# Nanobody substitutions against an AtuA-like ferredoxin-fold protein

The target was a bacterial AtuA-like ferredoxin-fold domain-containing protein.

Target sequence: MRVMLHEVAHCRAGDKGDTSILSLFPFDDRHFADLEREVTTERVREHLAGQVRGEVVRYVLPKLCALQFRCRQALDGGVTTSLALDTHGKGMSSRLLAMEIELSG

Starting nanobody, numbered sequentially rather than by an antibody scheme: EVQLVESGGRLVRTGGSLRLSCAASGLTDDDYDSSWFRQAPGKEREVVADIDGDDGSTWHADFVKGRFTISRDNAKNTVYLQMNSLKPEDTAVYYCARYNIEGFFIIMHWGQGTQVTVSS

In silico complex, binder last:
Amino acid sequence: MRVMLHEVAHCRAGDKGDTSILSLFPFDDRHFADLEREVTTERVREHLAGQVRGEVVRYVLPKLCALQFRCRQALDGGVTTSLALDTHGKGMSSRLLAMEIELSG
Amino acid sequence: EVQLVESGGRLVRTGGSLRLSCAASGLTDDDYDSSWFRQAPGKEREVVADIDGDDGSTWHADFVKGRFTISRDNAKNTVYLQMNSLKPEDTAVYYCARYNIEGFFIIMHWGQGTQVTVSS
Repeated sequence: MRVMLHEVAHCRAGDKGDTSILSLFPFDDRHFADLEREVTTERVREHLAGQVRGEVVRYVLPKLCALQFRCRQALDGGVTTSLALDTHGKGMSSRLLAMEIELSG
Repeated sequence: EVQLVESGGRLVRTGGSLRLSCAASGLTDDDYDSSWFRQAPGKEREVVADIDGDDGSTWHADFVKGRFTISRDNAKNTVYLQMNSLKPEDTAVYYCARYNIEGFFIIMHWGQGTQVTVSS
């Protein structure tokens, strides 16, 4: 079953220097395995390619049922610059949550 | 300031054993969970084992189950990874991490890594 990531997960963004930090939590822990399988570093890098120019590193935190992504050479102002303001004003977390994933049974 | 220092990585033969250590300083709170991760050249960093900071329960990845054991010595503020029956595919830089969650934000501290090389 295909769903948008925001239907099954919450994401919070932070930063440190030129690195954006995205913490992704399923609303239901039973979906954690689906998140781990589907939300790969490759897909995150492709999905955020307009805002992230460097490496994407993923950390799997099974105790928390969470994934953390560190996205290097991220454009801090990619969502806040006056020239780059898109029509929705969305940050990196909201953009990640627009990814489509497949849930298994 | 939190500092994590891994040690114990070295070259060993297939079938051998190692114990990795991760000493922490600057942490005064037992609530932090601890993990070992590893990263082989050209591969993503992957979680190997985890230990709960509160109740000491453990988790191990399937690819190391029965061979690796995470443990903790609270008196020394040190986390260990006992690695038995080592295979060439276990060759990687091993990192320890201490982490906690505040609200929906994950606070993570990392060590510098220690190299483990398993030869045939």

The binding outcomes below were computed from predicted structures, and nothing was measured.

## 1. F105->Y

The substitution F105->Y in the nanobody's CDR3 left predicted binding about the same. Neither the starting design nor the mutant could be placed reliably on the target, so there were no contacts by which to judge the added hydroxyl. The starting design remained the reference, meaning the best design so far.

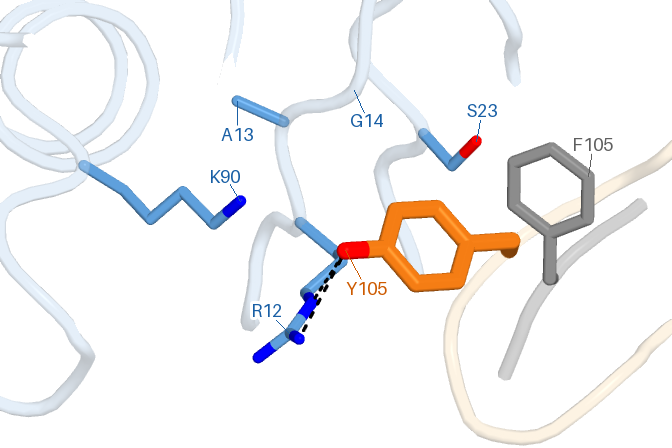
F105->Y near target R12, A13, G14, S23 and K90, with the old side chain in gray, the new one in orange and target residues in blue. In every panel, a dashed line is a polar contact in that particular model; the text follows the consensus of the predictions, so the two can differ.

## 2. I101->V

Predicted binding was stronger with I101->V in CDR3, and this mutant became the reference. The nanobody now adopted a well-defined pose, with V101 resting against target F25 and L64. Valine keeps the branched, hydrophobic character of isoleucine but is one carbon smaller, which may have let the loop settle onto this nonpolar patch.

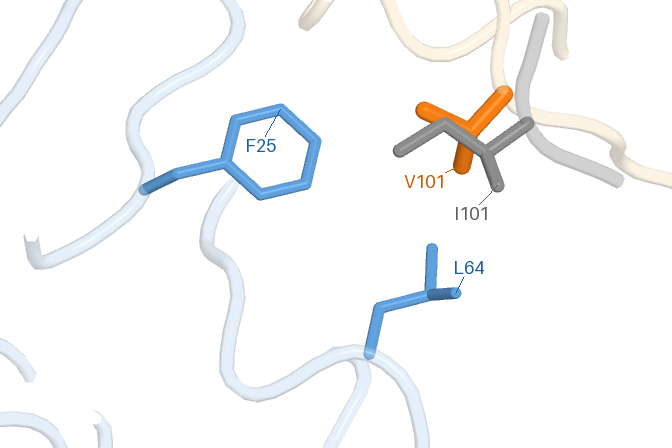
I101->V beside target F25 and L64.

## 3. V101->Y/H109->E

The CDR3 mutant V101->Y/H109->E greatly underperformed the reference in silico. V101 had lain against target F25 and L64, whereas H109 had made no consistent contact, and the mutant lost the defined pose. Tyrosine may have been too bulky for a site where valine had outdone isoleucine, although an effect of the new charge at 109 could not be excluded.

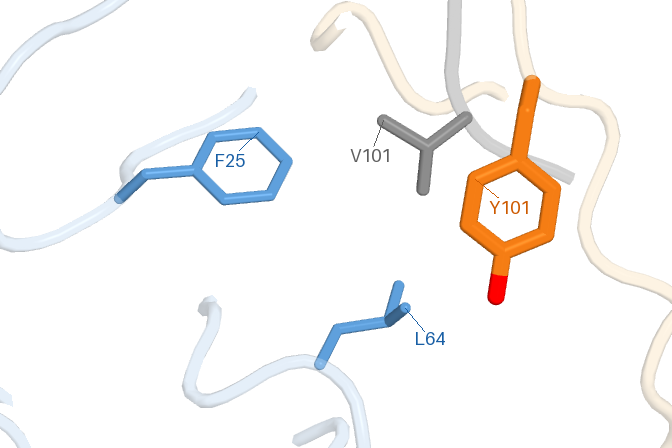
V101->Y overlaid on the reference pose, with target F25 and L64.

## 4. N100->Y

N100->Y in CDR3 made no appreciable difference to predicted binding and was not kept. Neither asparagine nor tyrosine engaged the target consistently. Although it adjoined the contact residue V101, this position accepted a large aromatic ring, probably because its side chain lay outside the interface.

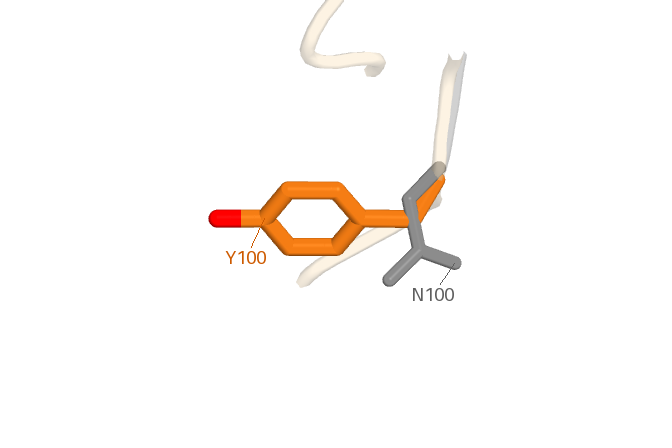
N100->Y, with no target residue near enough to be drawn.

## 5. S57->Y/F105->S

Combining CDR2 and CDR3 changes, S57->Y/F105->S was predicted to impair binding. In the reference, S57 had grazed target K63, while the F105 ring had covered target R12, A13, G14 and I21. The mutant had no dependable placement. Loss of the broad aromatic surface was a plausible cause, but so was crowding by tyrosine near the lysine.

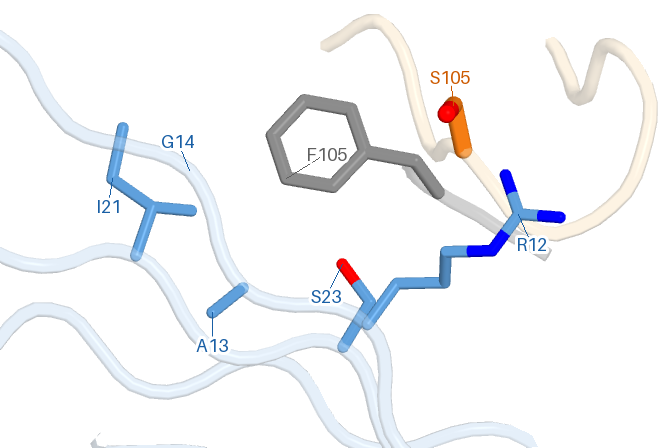
F105->S with target R12, A13, G14, I21 and S23.

## 6. F104->G

F104->G in CDR3 gave a better predicted binder and joined V101 in the reference. The phenylalanine had leaned on target H10 and F25, whereas glycine only brushed target R12, S23 and F25. Reduced contact did not itself explain the gain. Removing the ring, or allowing more backbone freedom, may have helped neighboring loop residues seat themselves.

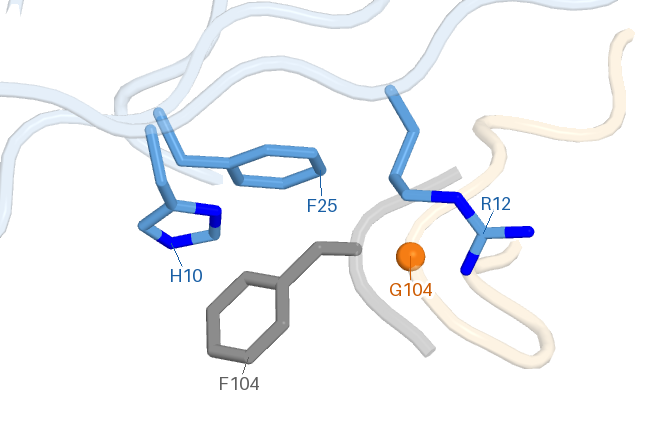
F104->G near target H10, R12 and F25.

## 7. Y99->I/G103->P

Predicted binding was much weaker after Y99->I/G103->P in CDR3. Y99 had sat firmly against target L61 and L64, which isoleucine scarcely reached. Proline preserved the backbone hydrogen bond from position 103 to target R12. Elsewhere, binder M108 gained contact with target Y59 and Q68, while binder V101 lost target F25. This suggested a shifted loop, which either the smaller side chain or the rigid proline could have caused.

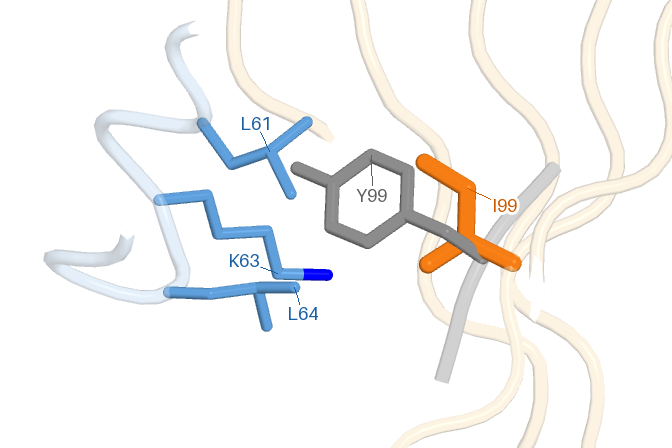
Y99->I beside target L61, K63 and L64.

## 8. D52->Y/W59->A

The CDR2 mutant D52->Y/W59->A was a far poorer predicted binder. Binder D52 had contacted target K63 and binder W59 had lain against target P62, but no reliable pose survived their replacement. The pair removed both a negative charge near a lysine and an aromatic face against a proline, and their separate costs were not resolved.

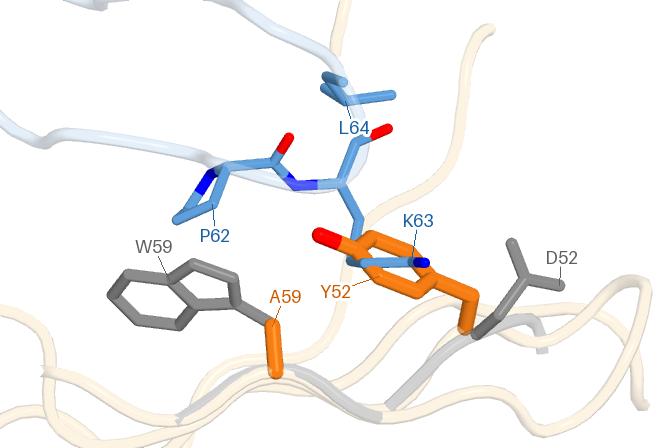
D52->Y/W59->A superimposed on the reference pose, with target P62, K63 and L64.

## 9. Y99->F

Y99->F in CDR3 was expected to hurt binding severely. Tyrosine had contacted target L61 and L64, whereas phenylalanine contacted target K63 and L64. Since the side chains differ only by a hydroxyl, that group appeared to matter, though no hydrogen bond from it to the target was identified. The modest shift in contacts did not readily account for so large a loss.

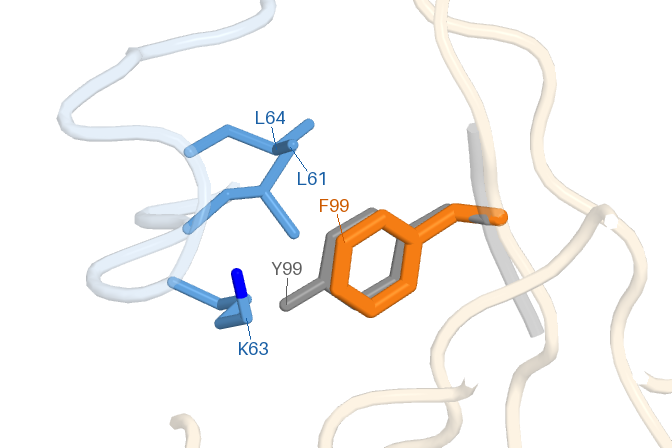
Y99->F with target L61, K63 and L64.

## 10. D33->A/D50->G

D33->A/D50->G, spanning CDR1 and CDR2, underperformed by a wide margin in silico. The light contact of D33 with target K63 and L64 disappeared with alanine, and the closer contact of D50 with target K63 became marginal with glycine. Both substitutions removed bulk and negative charge from around the lysine, which probably left it less well accommodated. Neither could be blamed alone.

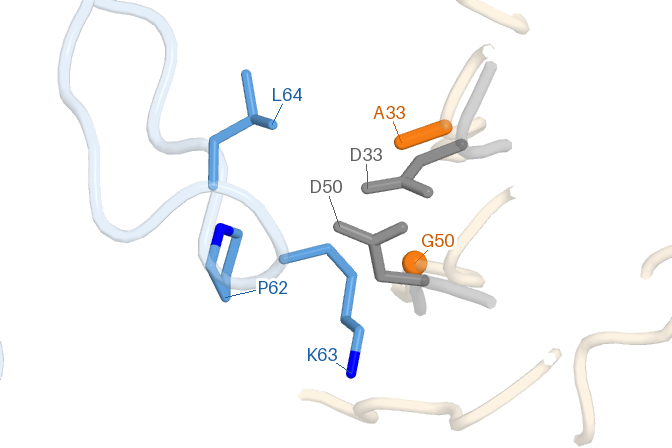
D33->A/D50->G near target P62, K63 and L64.

## 11. F105->Y/M108->Y

With F105->Y/M108->Y in CDR3, predicted binding was far weaker. F105 had rested on target R12, A13 and G14, and M108 on target L61, but the mutant could not be positioned with confidence. An added hydroxyl at 105 or a rigid ring in place of flexible methionine might have spoiled the fit. The earlier neutral result for F105->Y did not settle which, because that design had no defined pose to lose.

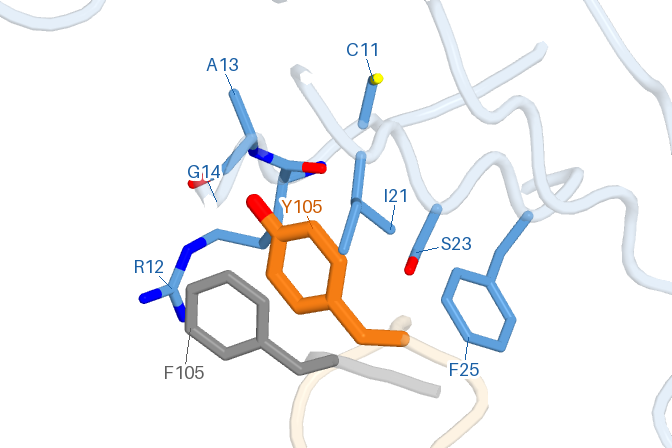
F105->Y overlaid on the reference pose, with target residues including R12, A13, G14 and I21.

## 12. D54->S

The CDR2 mutant D54->S performed on a par with the reference in silico and was not carried forward. Neither residue made persistent contact with the target. This aspartate therefore seemed dispensable, suggesting that negative charge in CDR2 had little value away from the interface.

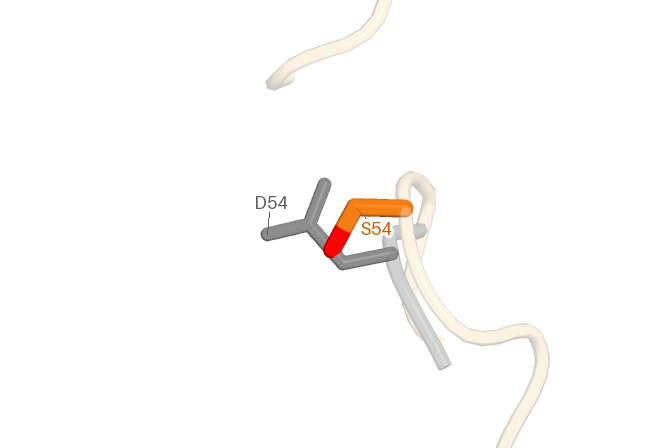
D54->S, with no target residue within drawing distance.

## 13. I106->T

I106->T in CDR3 was predicted to impair binding greatly. I106 had formed backbone hydrogen bonds to target S23 and Q68 and had nestled among those residues and target F25, L61 and L64. With threonine, the pose became uncertain. Threonine is similarly branched but smaller and polar, so the result suggested that hydrophobic filling of this site held the loop and its backbone bonds in place.

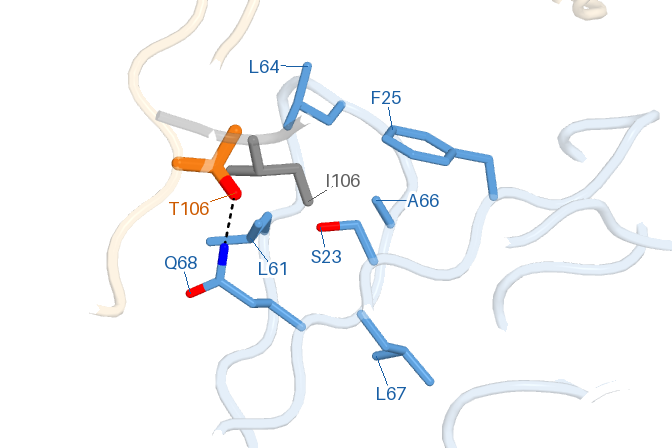
I106->T among target residues including S23, F25, L61, L64 and Q68.

## 14. S57->D

Predicted binding was essentially unchanged by S57->D in CDR2, and the reference kept serine. The hydrogen bond from S57 to target K63 gave way to a glancing contact. Either that bond contributed little, or attraction between aspartate and lysine made up for its loss.

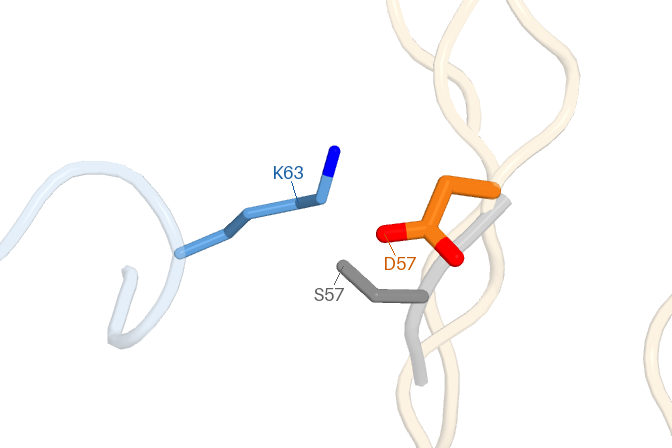
S57->D next to target K63.

## 15. D52->L

D52->L in CDR2 produced a much poorer predicted binder. The aspartate had lain against target K63, and the leucine mutant lacked a trustworthy pose. This substitution isolated position 52, which had previously been changed only together with W59. Leucine, like tyrosine, is larger than aspartate and uncharged, consistent with a need for a compact acidic residue beside the lysine.

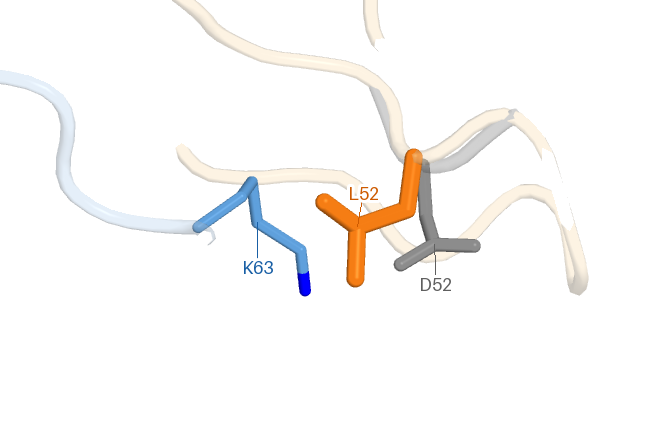
D52->L laid onto the reference pose, with target K63.

## 16. D33->Y/G103->D

D33->Y/G103->D, in CDR1 and CDR3, greatly outperformed the reference in silico and replaced it. Where D33 had only skimmed target K63 and L64, tyrosine made full contact with them. Position 103 kept its backbone hydrogen bond to target R12. In addition, binder D50 gained contact with target P62 and a hydrogen bond to the backbone of target K63, and binder W59 now reached that lysine too.

The ring may have helped enclose the target loop, while D103 may have added attraction to the arginine. Neither substitution was tested alone, so the gain belonged to the pair.

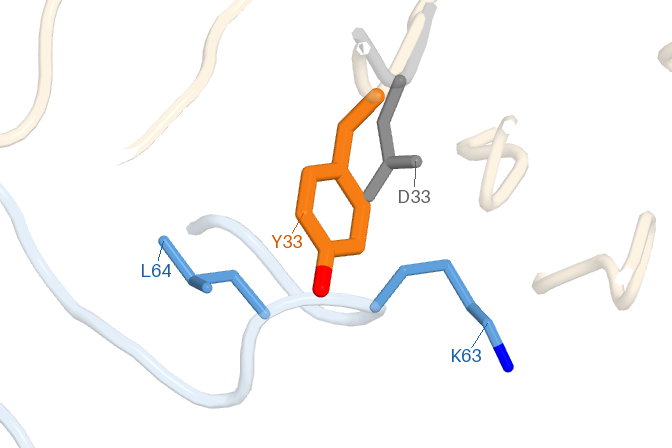
D33->Y beside target K63 and L64.

## 17. Y99->F

Repeated on the new reference, Y99->F gave weaker predicted binding, though the loss was smaller than before. This time phenylalanine retained the tyrosine's contacts with target L61 and L64, and binder M108 gained contact with target Q68. The contacts did not explain the decline, but the hydroxyl was favored in both backgrounds.

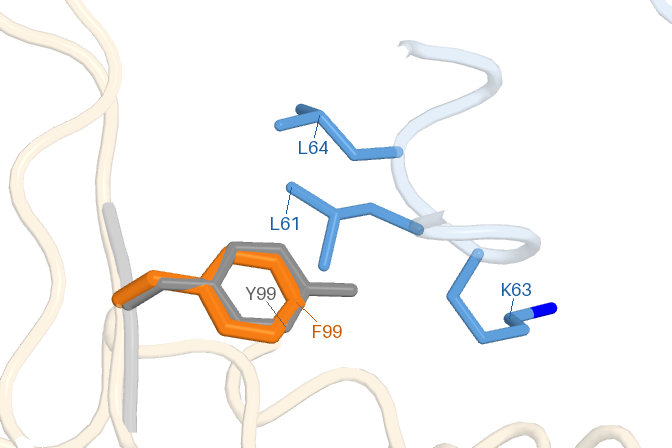
Y99->F alongside target L61, K63 and L64.

## 18. D50->L

The CDR2 substitution D50->L was expected to hurt binding badly. Leucine still contacted target P62 and K63, but its side chain could not reproduce the aspartate's hydrogen bond to the K63 backbone. Binder framework residue V47 also lost contact with target V60. Nonpolar contact was apparently no substitute for a polar interaction that may have aligned the nanobody on this loop.

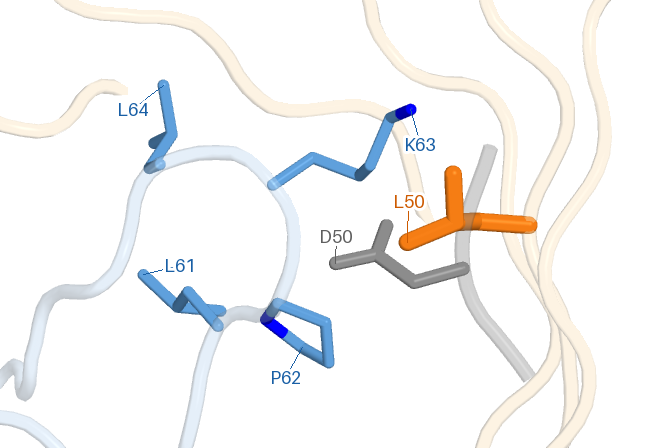
D50->L with target L61, P62, K63 and L64.

## 19. M108->S

M108->S in CDR3 made predicted binding much weaker and was not retained. Methionine had rested against target L61, whereas serine instead formed a hydrogen bond to target Q68. The new bond probably failed to repay the lost hydrophobic contact, as polar groups must give up bonds to water in order to pair with each other.

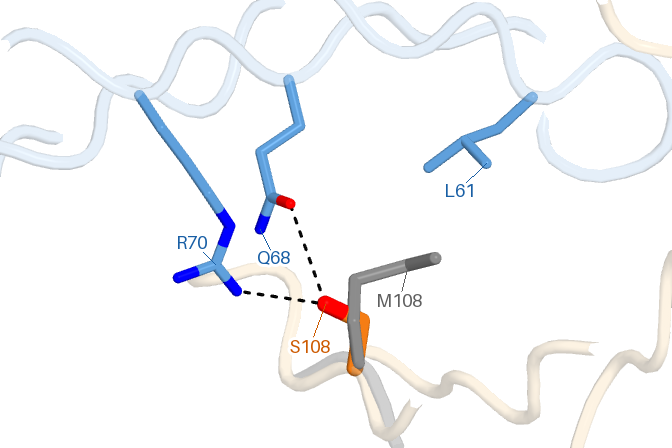
M108->S near target L61, Q68 and R70.

## Final design

The best design overall was mutant 16, which carried D33->Y/I101->V/G103->D/F104->G relative to the start. It was a far better predicted binder than the starting nanobody, and its interface was modelled with confidence.

Final sequence: EVQLVESGGRLVRTGGSLRLSCAASGLTDDDYYSSWFRQAPGKEREVVADIDGDDGSTWHADFVKGRFTISRDNAKNTVYLQMNSLKPEDTAVYYCARYNVEDGFIIMHWGQGTQVTVSS

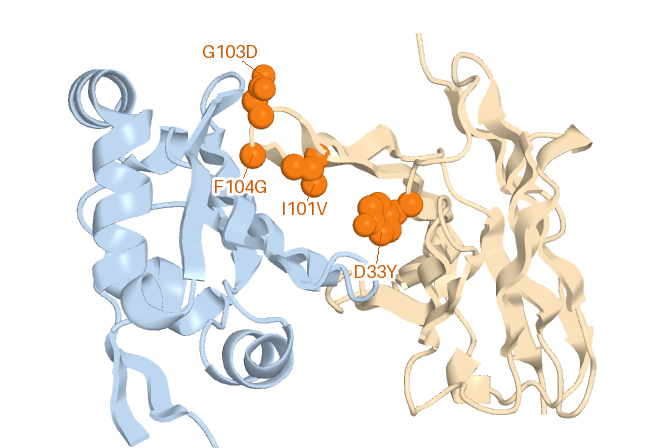
The whole final complex, with the target in pale blue, the binder in pale orange and side chains that differ from the start as orange spheres.

## What the predictions favored

The predictions favored hydrophobic CDR3 side chains of well-matched size on the target patch formed by F25, L61 and L64. These were compact valine at 101, isoleucine at 106 and methionine at 108, together with tyrosine rather than phenylalanine at 99. The loop's backbone bonded to target R12 through position 103 and to target S23 and Q68 through position 106. Glycine was preferred to phenylalanine at 104, while binder F105 covered target R12 and A13.

Around the target loop of P62, K63 and L64, the favored arrangement combined aspartates at binder positions 50 and 52 with aromatic rings at 33 and 59, although those rings were tested only in paired substitutions. Binder framework residues F37, R45, V47 and W110, which were never varied, extended the interface along target Y59 to P62.

The individual changes at binder positions 54, 57 and 100 made little difference. The clearest changes to avoid were small polar residues at 106 or 108, leucine in place of the aspartate at 50 or 52, and removal of the Y99 hydroxyl.